The target is a helix-turn-helix DNA binding domain protein: MADTETIEAEKPTTRKKAPARKPDPMARILNDIRAAAKSLGEYATNPAPEHRVRHHDGRASAWGRQYAHEGTIDALVLSLTFEALSSLNPAEERYSLTQLAAVVLARIEQIDEAGQ

The starting nanobody, numbered sequentially along its chain: EVQLVESGGGLVQPGGSLRLSCAASGFTFSSYFMYWVRQAPGKGLEWVATIIPDGQRKRYVDSVKGRFTISRDNAKKSLYLQMNSLRAEDTAVYYCARSEGFLHHAFYYANVKLYRGQGTLVTVSS

The predicted pose of the binder on its target:
Amino acid sequence: MADTETIEAEKPTTRKKAPARKPDPMARILNDIRAAAKSLGEYATNPAPEHRVRHHDGRASAWGRQYAHEGTIDALVLSLTFEALSSLNPAEERYSLTQLAAVVLARIEQIDEAGQ
Amino acid sequence: EVQLVESGGGLVQPGGSLRLSCAASGFTFSSYFMYWVRQAPGKGLEWVATIIPDGQRKRYVDSVKGRFTISRDNAKKSLYLQMNSLRAEDTAVYYCARSEGFLHHAFYYANVKLYRGQGTLVTVSS
Repeated sequence: MADTETIEAEKPTTRKKAPARKPDPMARILNDIRAAAKSLGEYATNPAPEHRVRHHDGRASAWGRQYAHEGTIDALVLSLTFEALSSLNPAEERYSLTQLAAVVLARIEQIDEAGQ
Repeated sequence: EVQLVESGGGLVQPGGSLRLSCAASGFTFSSYFMYWVRQAPGKGLEWVATIIPDGQRKRYVDSVKGRFTISRDNAKKSLYLQMNSLRAEDTAVYYCARSEGFLHHAFYYANVKLYRGQGTLVTVSS
């Protein structure tokens, strides 16, 4: 039962799911991230000492000010990174990490949309 | 519903003092970073001071360090700004603020909503 037009054969593809809906670009990006997470494997995530966490708040402030002044992607990523690293509790940490992730995903989407 | 009501503004001569107050309601005040921000005539919002939930750490914009003191009373759900050695450039509408979400320095991000009150006018003039 070989497909004579193996490259051009659409019989299995046409009958499966392709006609039902359009792919979500974000779903593709999230799949890439899942693959990256698998590739990273296990790694230590010990908490930082409290004095360093407090120093990160100053770093968050400094990069936040830089971002407000210039609006550059590096200042944005760094400020949100240090917001997360200076969090006082899990709810703050989760919120800041979610904001950072949103910025990272948007940048990946920009790169993908640029195409080339 | 988040509500913040500022008071204590007025007309004062250079070198004078004022104490601003902010009454908060509609949220768990003791869980949030609180801010004073100000807007001079014809200018955008400027961050002035930040205080953490337990009141133990405070940050100030360089132009007010040593002159302004932020404080909070979590039992009264109140935020304060003691302003000493006032200068003409301190003339502004002062707002008590809390961010949407939990960023410590939210006012640096134009897209993050700030909850603020109506403001209280401070005029420093001879």

All structures and binding outcomes here are computed predictions, and none has been measured experimentally.

## Candidate 1: H104K/Y109S

Swapping two residues in the nanobody's CDR3, H104K/Y109S, is predicted to impair binding. In the starting design, H104 hydrogen bonds to target D57 and E92, while Y109 lies against target Y67, L76 and L80 and hydrogen bonds to S79. Lysine cannot reproduce the histidine's geometry, and serine gives up the aromatic ring. The variant has no reliable pose, and either swap could be responsible.

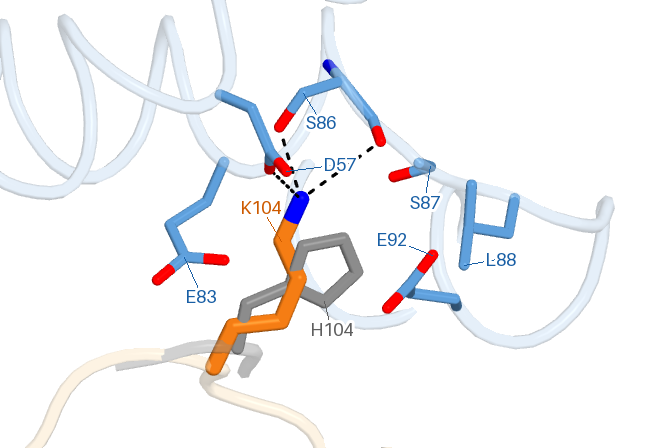
The H104K swap, with the old side chain in gray, the new one in orange, and target residues including D57, E83 and E92 in blue. The close-ups each come from a single predicted structure, whose polar contacts are dashed; some don't hold up in repeat predictions, and the text doesn't count them.

## Candidate 2: F102I

F102I, also in CDR3, is predicted to impair binding relative to the parent, meaning the best design so far. F102 rests against target E92 and Y95. The isoleucine variant cannot be placed with confidence, but a flat ring plausibly covers the target tyrosine better than a branched aliphatic side chain does.

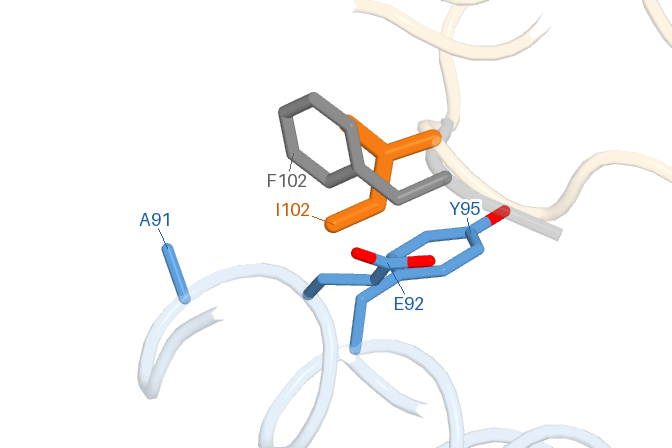
F102I beside target A91, E92 and Y95.

## Candidate 3: L103R

Predicted binding is impaired by the CDR3 swap L103R. The leucine sits among target L80, E83, Y95 and S96. Arginine might seem a partner for E83, but no dependable pose emerges to support that. A long, charged side chain probably fits poorly against the nonpolar surfaces of L80 and Y95.

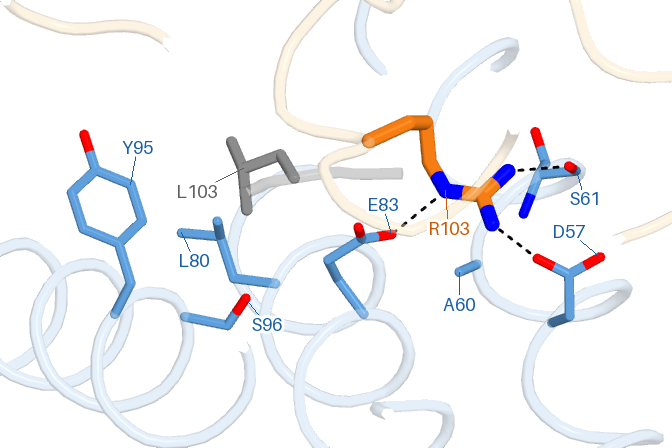
L103R with target residues including L80, E83, Y95 and S96.

## Candidate 4: G101S

G101S adds a small side chain to CDR3 and is predicted to impair binding. The glycine only grazes target Y95, and the variant's placement is uncertain, so contacts do not explain the result. The loop may need glycine's backbone freedom, or simply lack room here.

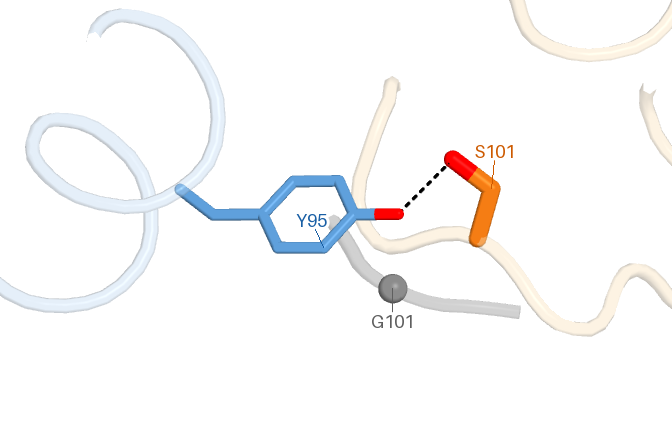
G101S next to target Y95.

## Candidate 5: P53S/H105N

Together, P53S in CDR2 and H105N in CDR3 are predicted to impair binding. P53 hardly reaches target L88. H105 is much more involved, hydrogen bonding to the side chain and backbone of target D57 and fitting against A60, S61 and E83. Asparagine is polar but shorter and has no ring, so it may not manage both jobs. With two swaps and no trustworthy pose, the cause stays open.

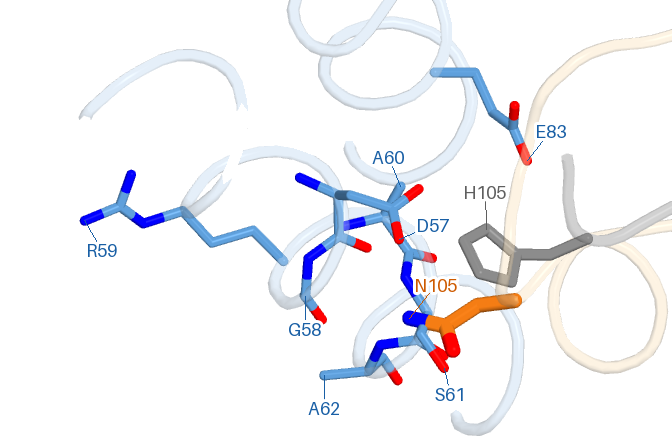
H105N, with the variant laid onto the parent's pose, near target D57, A60, S61 and E83.

## Candidate 6: H104R

On its own, H104R is predicted to impair binding. The parent's histidine bridges target D57 and E92 while its backbone hydrogen bonds to E83. Such an acidic site looks inviting for arginine, yet the variant finds no convincing pose. This suggests that the size and hydrogen bond geometry of the imidazole matter more than positive charge.

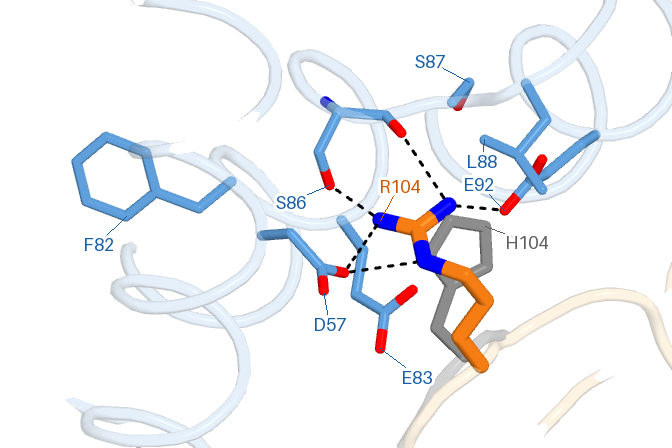
H104R among target residues including D57, E83, S86 and E92.

## Candidate 7: S30D

In CDR1, S30D is predicted to impair binding. S30 has no consistent contact with the target, and the aspartate variant is not reliably positioned, so there is no direct explanation. The added charge could act on the loop's conformation or at a distance.

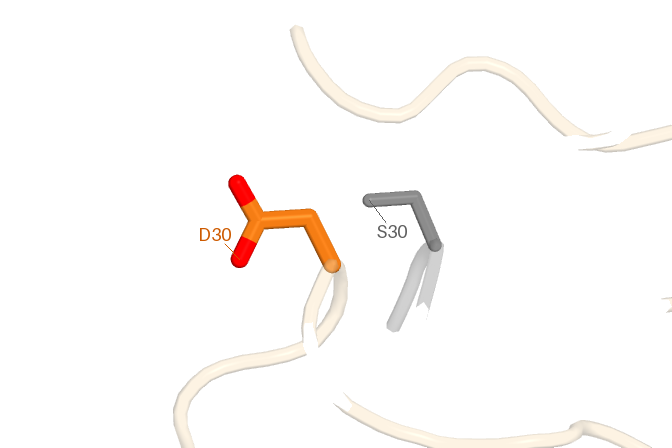
S30D, with no target residue close enough to be drawn.

## Candidate 8: I52S

The CDR2 swap I52S is predicted to improve binding, and this candidate becomes the parent. Neither isoleucine nor serine holds a contact with the target. Elsewhere, binder L103 loses touch with target S96, which hardly accounts for a gain. A smaller, polar residue may let CDR2 or its neighbors settle differently.

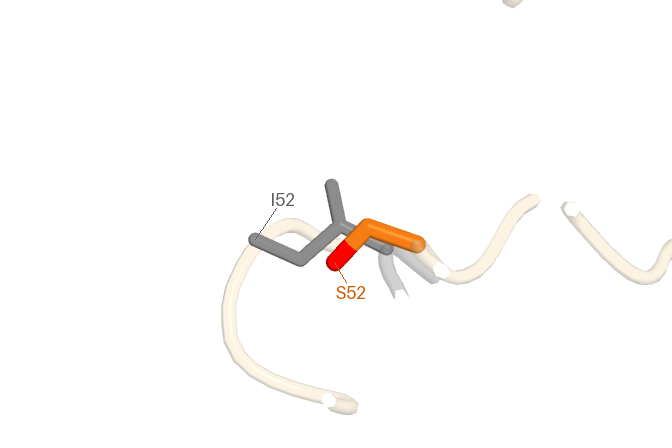
I52S, with no target residue near enough to show.

## Candidate 9: R57H/Y108Q

Pairing R57H in CDR2 with Y108Q in CDR3 is predicted to impair binding severely. Binder position 57 touches target R54 as either arginine or histidine. Y108 lies along a target helix, over S61, G64, R65 and A68. Glutamine still meets G64 and R65 and hydrogen bonds to the backbone of S61, but no longer reaches A68. That bond may be a poor trade for a broad ring over the flat patch at G64, although R57H could also contribute.

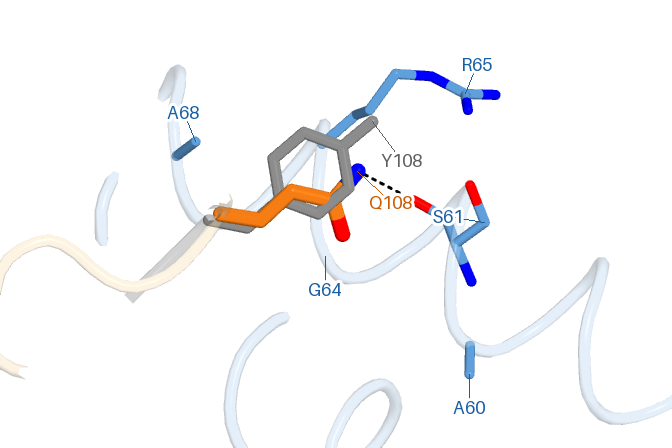
Y108Q against target A60, S61, G64, R65 and A68.

## Candidate 10: F33A/H104G

F33A/H104G trims side chains in CDR1 and CDR3 and is predicted to impair binding greatly. In the parent, F33 leans on target L88, and H104 touches S86 as well as bridging D57 and E92. Glycine removes that bridge and probably loosens the loop, while alanine removes the ring beside L88. The variant has no well-defined pose, and this candidate alone cannot separate the two effects.

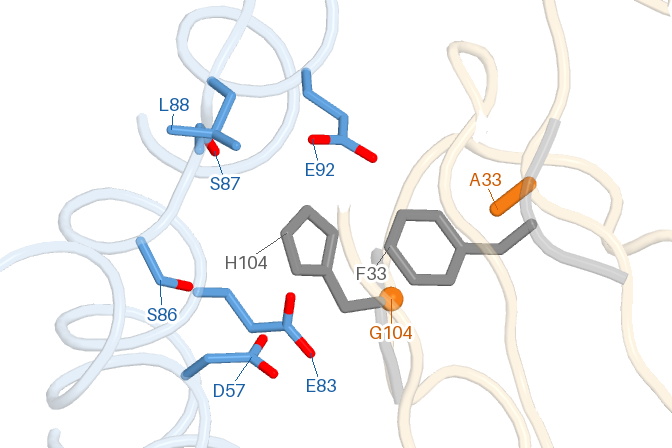
H104G and F33A with target residues including D57, S86, L88 and E92.

## Candidate 11: P53S

Made alone, P53S is predicted to improve binding, and it joins I52S in the parent. The proline had been resting on target L88, whereas serine only brushes L88 and E92. The gains appear further along CDR2, where binder R57 now forms a salt bridge with target D57, hydrogen bonds to the backbone of target S86 and lies against L88.

Removing the rigid proline may free the loop to present that arginine. The result also points toward H105N as the trouble in candidate 5, though that parent lacked I52S.

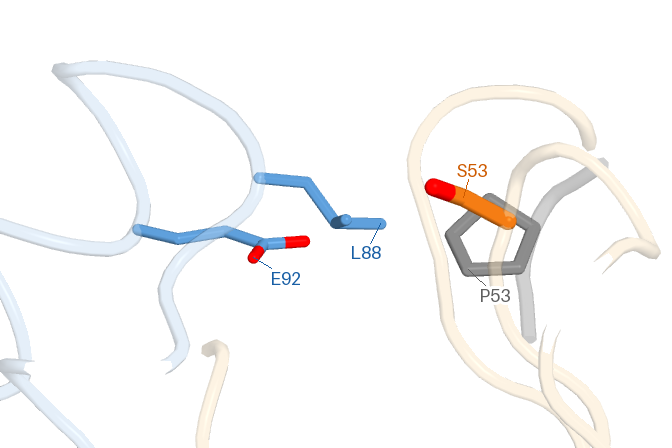
P53S near target L88 and E92.

## Candidate 12: R59K/Y109I

Predicted binding is sharply impaired by R59K in CDR2 combined with Y109I in CDR3. Binder R59 contacts target S61, and Y109 covers target Y67, L76 and L80 while hydrogen bonding to S79. Lysine retains the charge, and isoleucine stays hydrophobic but has neither the tyrosine's reach nor its hydroxyl. Y109I is therefore the likelier cause, though it is not isolated and the variant's pose is unresolved.

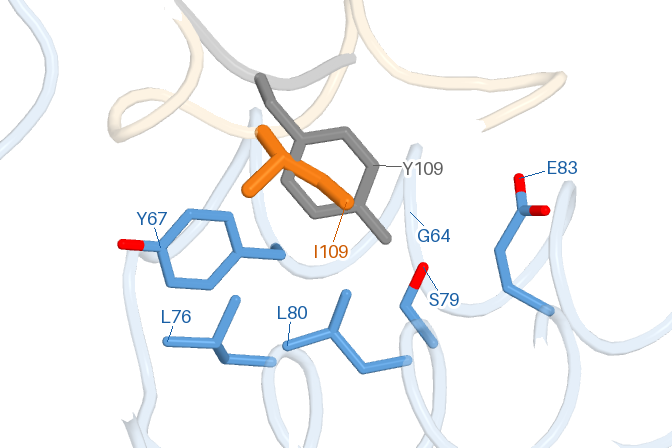
Y109I with target residues including Y67, L76, S79 and L80.

## Candidate 13: H105F/Y109L

H105F/Y109L makes CDR3 more hydrophobic and is predicted to impair binding substantially. Phenylalanine cannot make the histidine's side-chain hydrogen bonds to target D57, and leucine cannot make the tyrosine's to target S79. No firm pose is available to inspect, but nonpolar bulk seems an inadequate substitute at one or both positions.

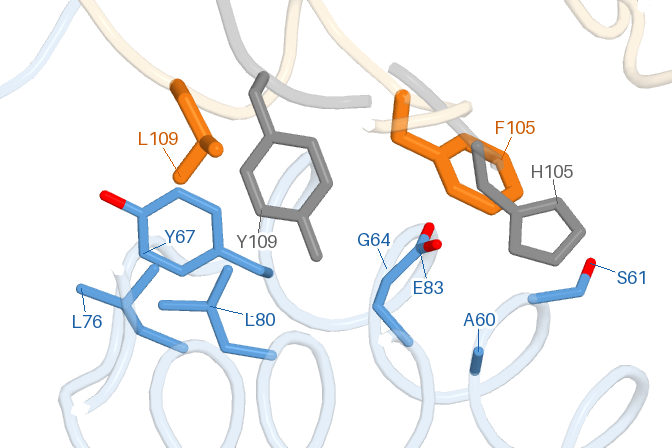
H105F and Y109L with target residues including A60, S61, Y67, L76 and L80.

## Candidate 14: L103V

Shortening the CDR3 leucine with L103V is predicted to impair binding. Valine still touches target Y95 but falls short of L80 and E83. Next door, binder H104 loses its hydrogen bond to target D57 and its contact with S86, and presses against E83 and E92 instead. Leucine's length thus appears both to fill its own site and to keep the neighboring histidine aligned.

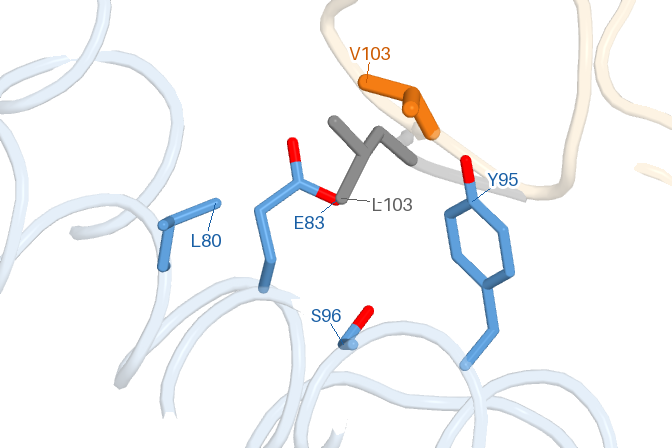
L103V beside target L80, E83, Y95 and S96.

## Candidate 15: F102V/L103H

The adjacent CDR3 swaps F102V/L103H are predicted to impair binding heavily. In the parent, both residues meet target Y95, with F102 extending to E92 and L103 to L80 and E83. Valine offers less surface and histidine adds polarity, so together they probably disrupt the hydrophobic cover around Y95. The variant cannot be placed securely enough to confirm this.

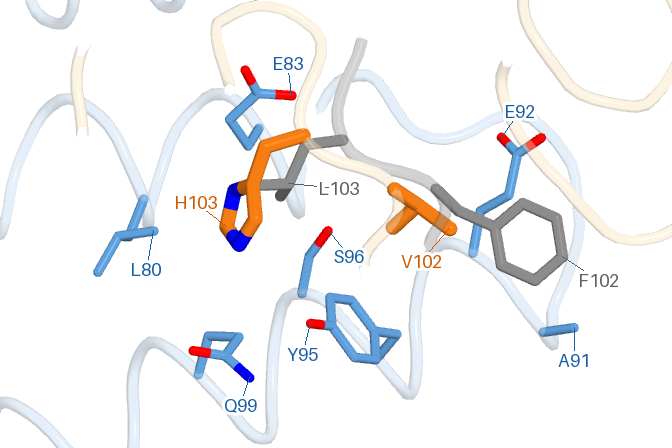
L103H and F102V with target residues including L80, E83, E92 and Y95.

## Candidate 16: D54M

A single swap in CDR2, D54M, is predicted to impair binding severely. Binder D54 makes only glancing contact with target L88, too little to explain so large an effect, and the methionine variant yields no reliable pose. Aspartate often stabilizes tight turns, so it may help shape the loop that carries binder R57.

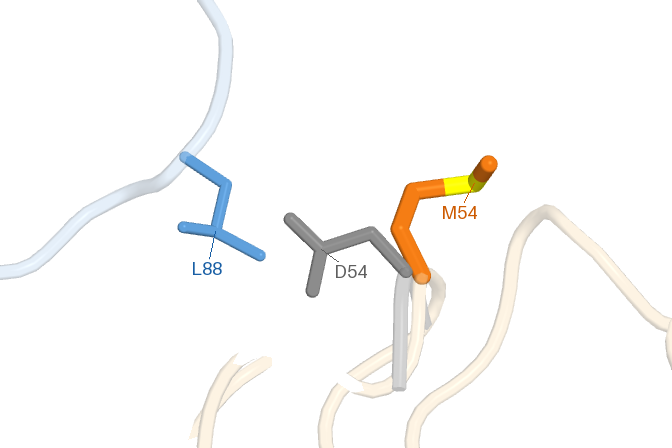
D54M, with the variant laid onto the parent's pose, beside target L88.

## Candidate 17: F102N/H104D

With F102N/H104D in CDR3, predicted binding is greatly impaired. Asparagine removes the ring that lies against target E92 and Y95. Aspartate puts a negative charge where histidine bridges target D57 and E92, which would likely repel both carboxylates. Either change could be costly, and the variant's pose is too uncertain to distinguish them.

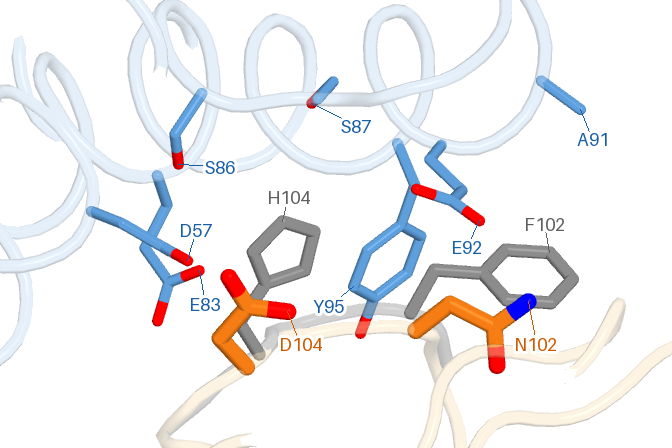
H104D and F102N with target residues including D57, E83, E92 and Y95.

## Candidate 18: F33A/F107Y

F33A in CDR1 with F107Y in CDR3 is predicted to improve binding, and both swaps are kept. Alanine gives up the contact with target L88, and binder D54 now settles against that leucine. Position 107 has no persistent target contact with either ring, while binder H104 exchanges its contact with target S86 for packing against E92.

The benefit may come from this small rearrangement, and neither swap can be credited alone. The ring at 33 is dispensable in this setting, which suggests that H104G was the main problem in candidate 10.

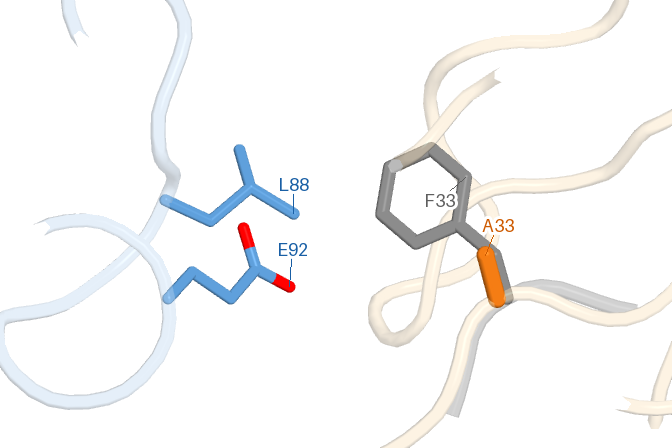
F33A near target L88 and E92.

## The resulting design

Candidate 18 is the best of the series. It carries F33A/I52S/P53S/F107Y, a combination predicted to improve binding greatly over the starting design.

Its sequence: EVQLVESGGGLVQPGGSLRLSCAASGFTFSSYAMYWVRQAPGKGLEWVATISSDGQRKRYVDSVKGRFTISRDNAKKSLYLQMNSLRAEDTAVYYCARSEGFLHHAYYYANVKLYRGQGTLVTVSS

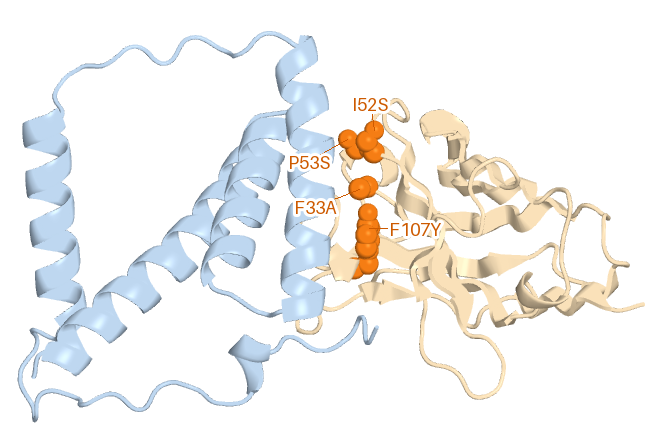
The whole final complex, with the target in pale blue, the binder in pale orange, and the side chains that differ from the start as orange spheres.

## What this target wants from a binder

The predictions favor an interface carried by CDR3, with an aromatic F102 and a full-length hydrophobic L103 around target Y95. They favor histidines at 104 and 105, whose compact rings hydrogen bond to target D57, and in H104's case to E92, while their backbones engage E83. Tyrosines suit 108 and 109, one covering the target helix from S61 to A68 and the other meeting Y67, L76 and L80 with a hydrogen bond to S79. The evidence for 105, 108 and 109 comes only from paired swaps.

In CDR2, the predictions favor serines at 52 and 53 and a retained D54, with binder R57 reaching target D57 and S86, and binder R59 resting on target S61. All the favorable swaps lie at the edge of the interface or away from it, and seem to act indirectly.

The predictions argue against shrinking the CDR3 contact residues, putting polar groups at 102 or 103, or replacing H104 with a charged residue, even a positive one facing these acidic partners. They also caution against treating a position as free because it makes little contact, since S30D, G101S and D54M each impair predicted binding.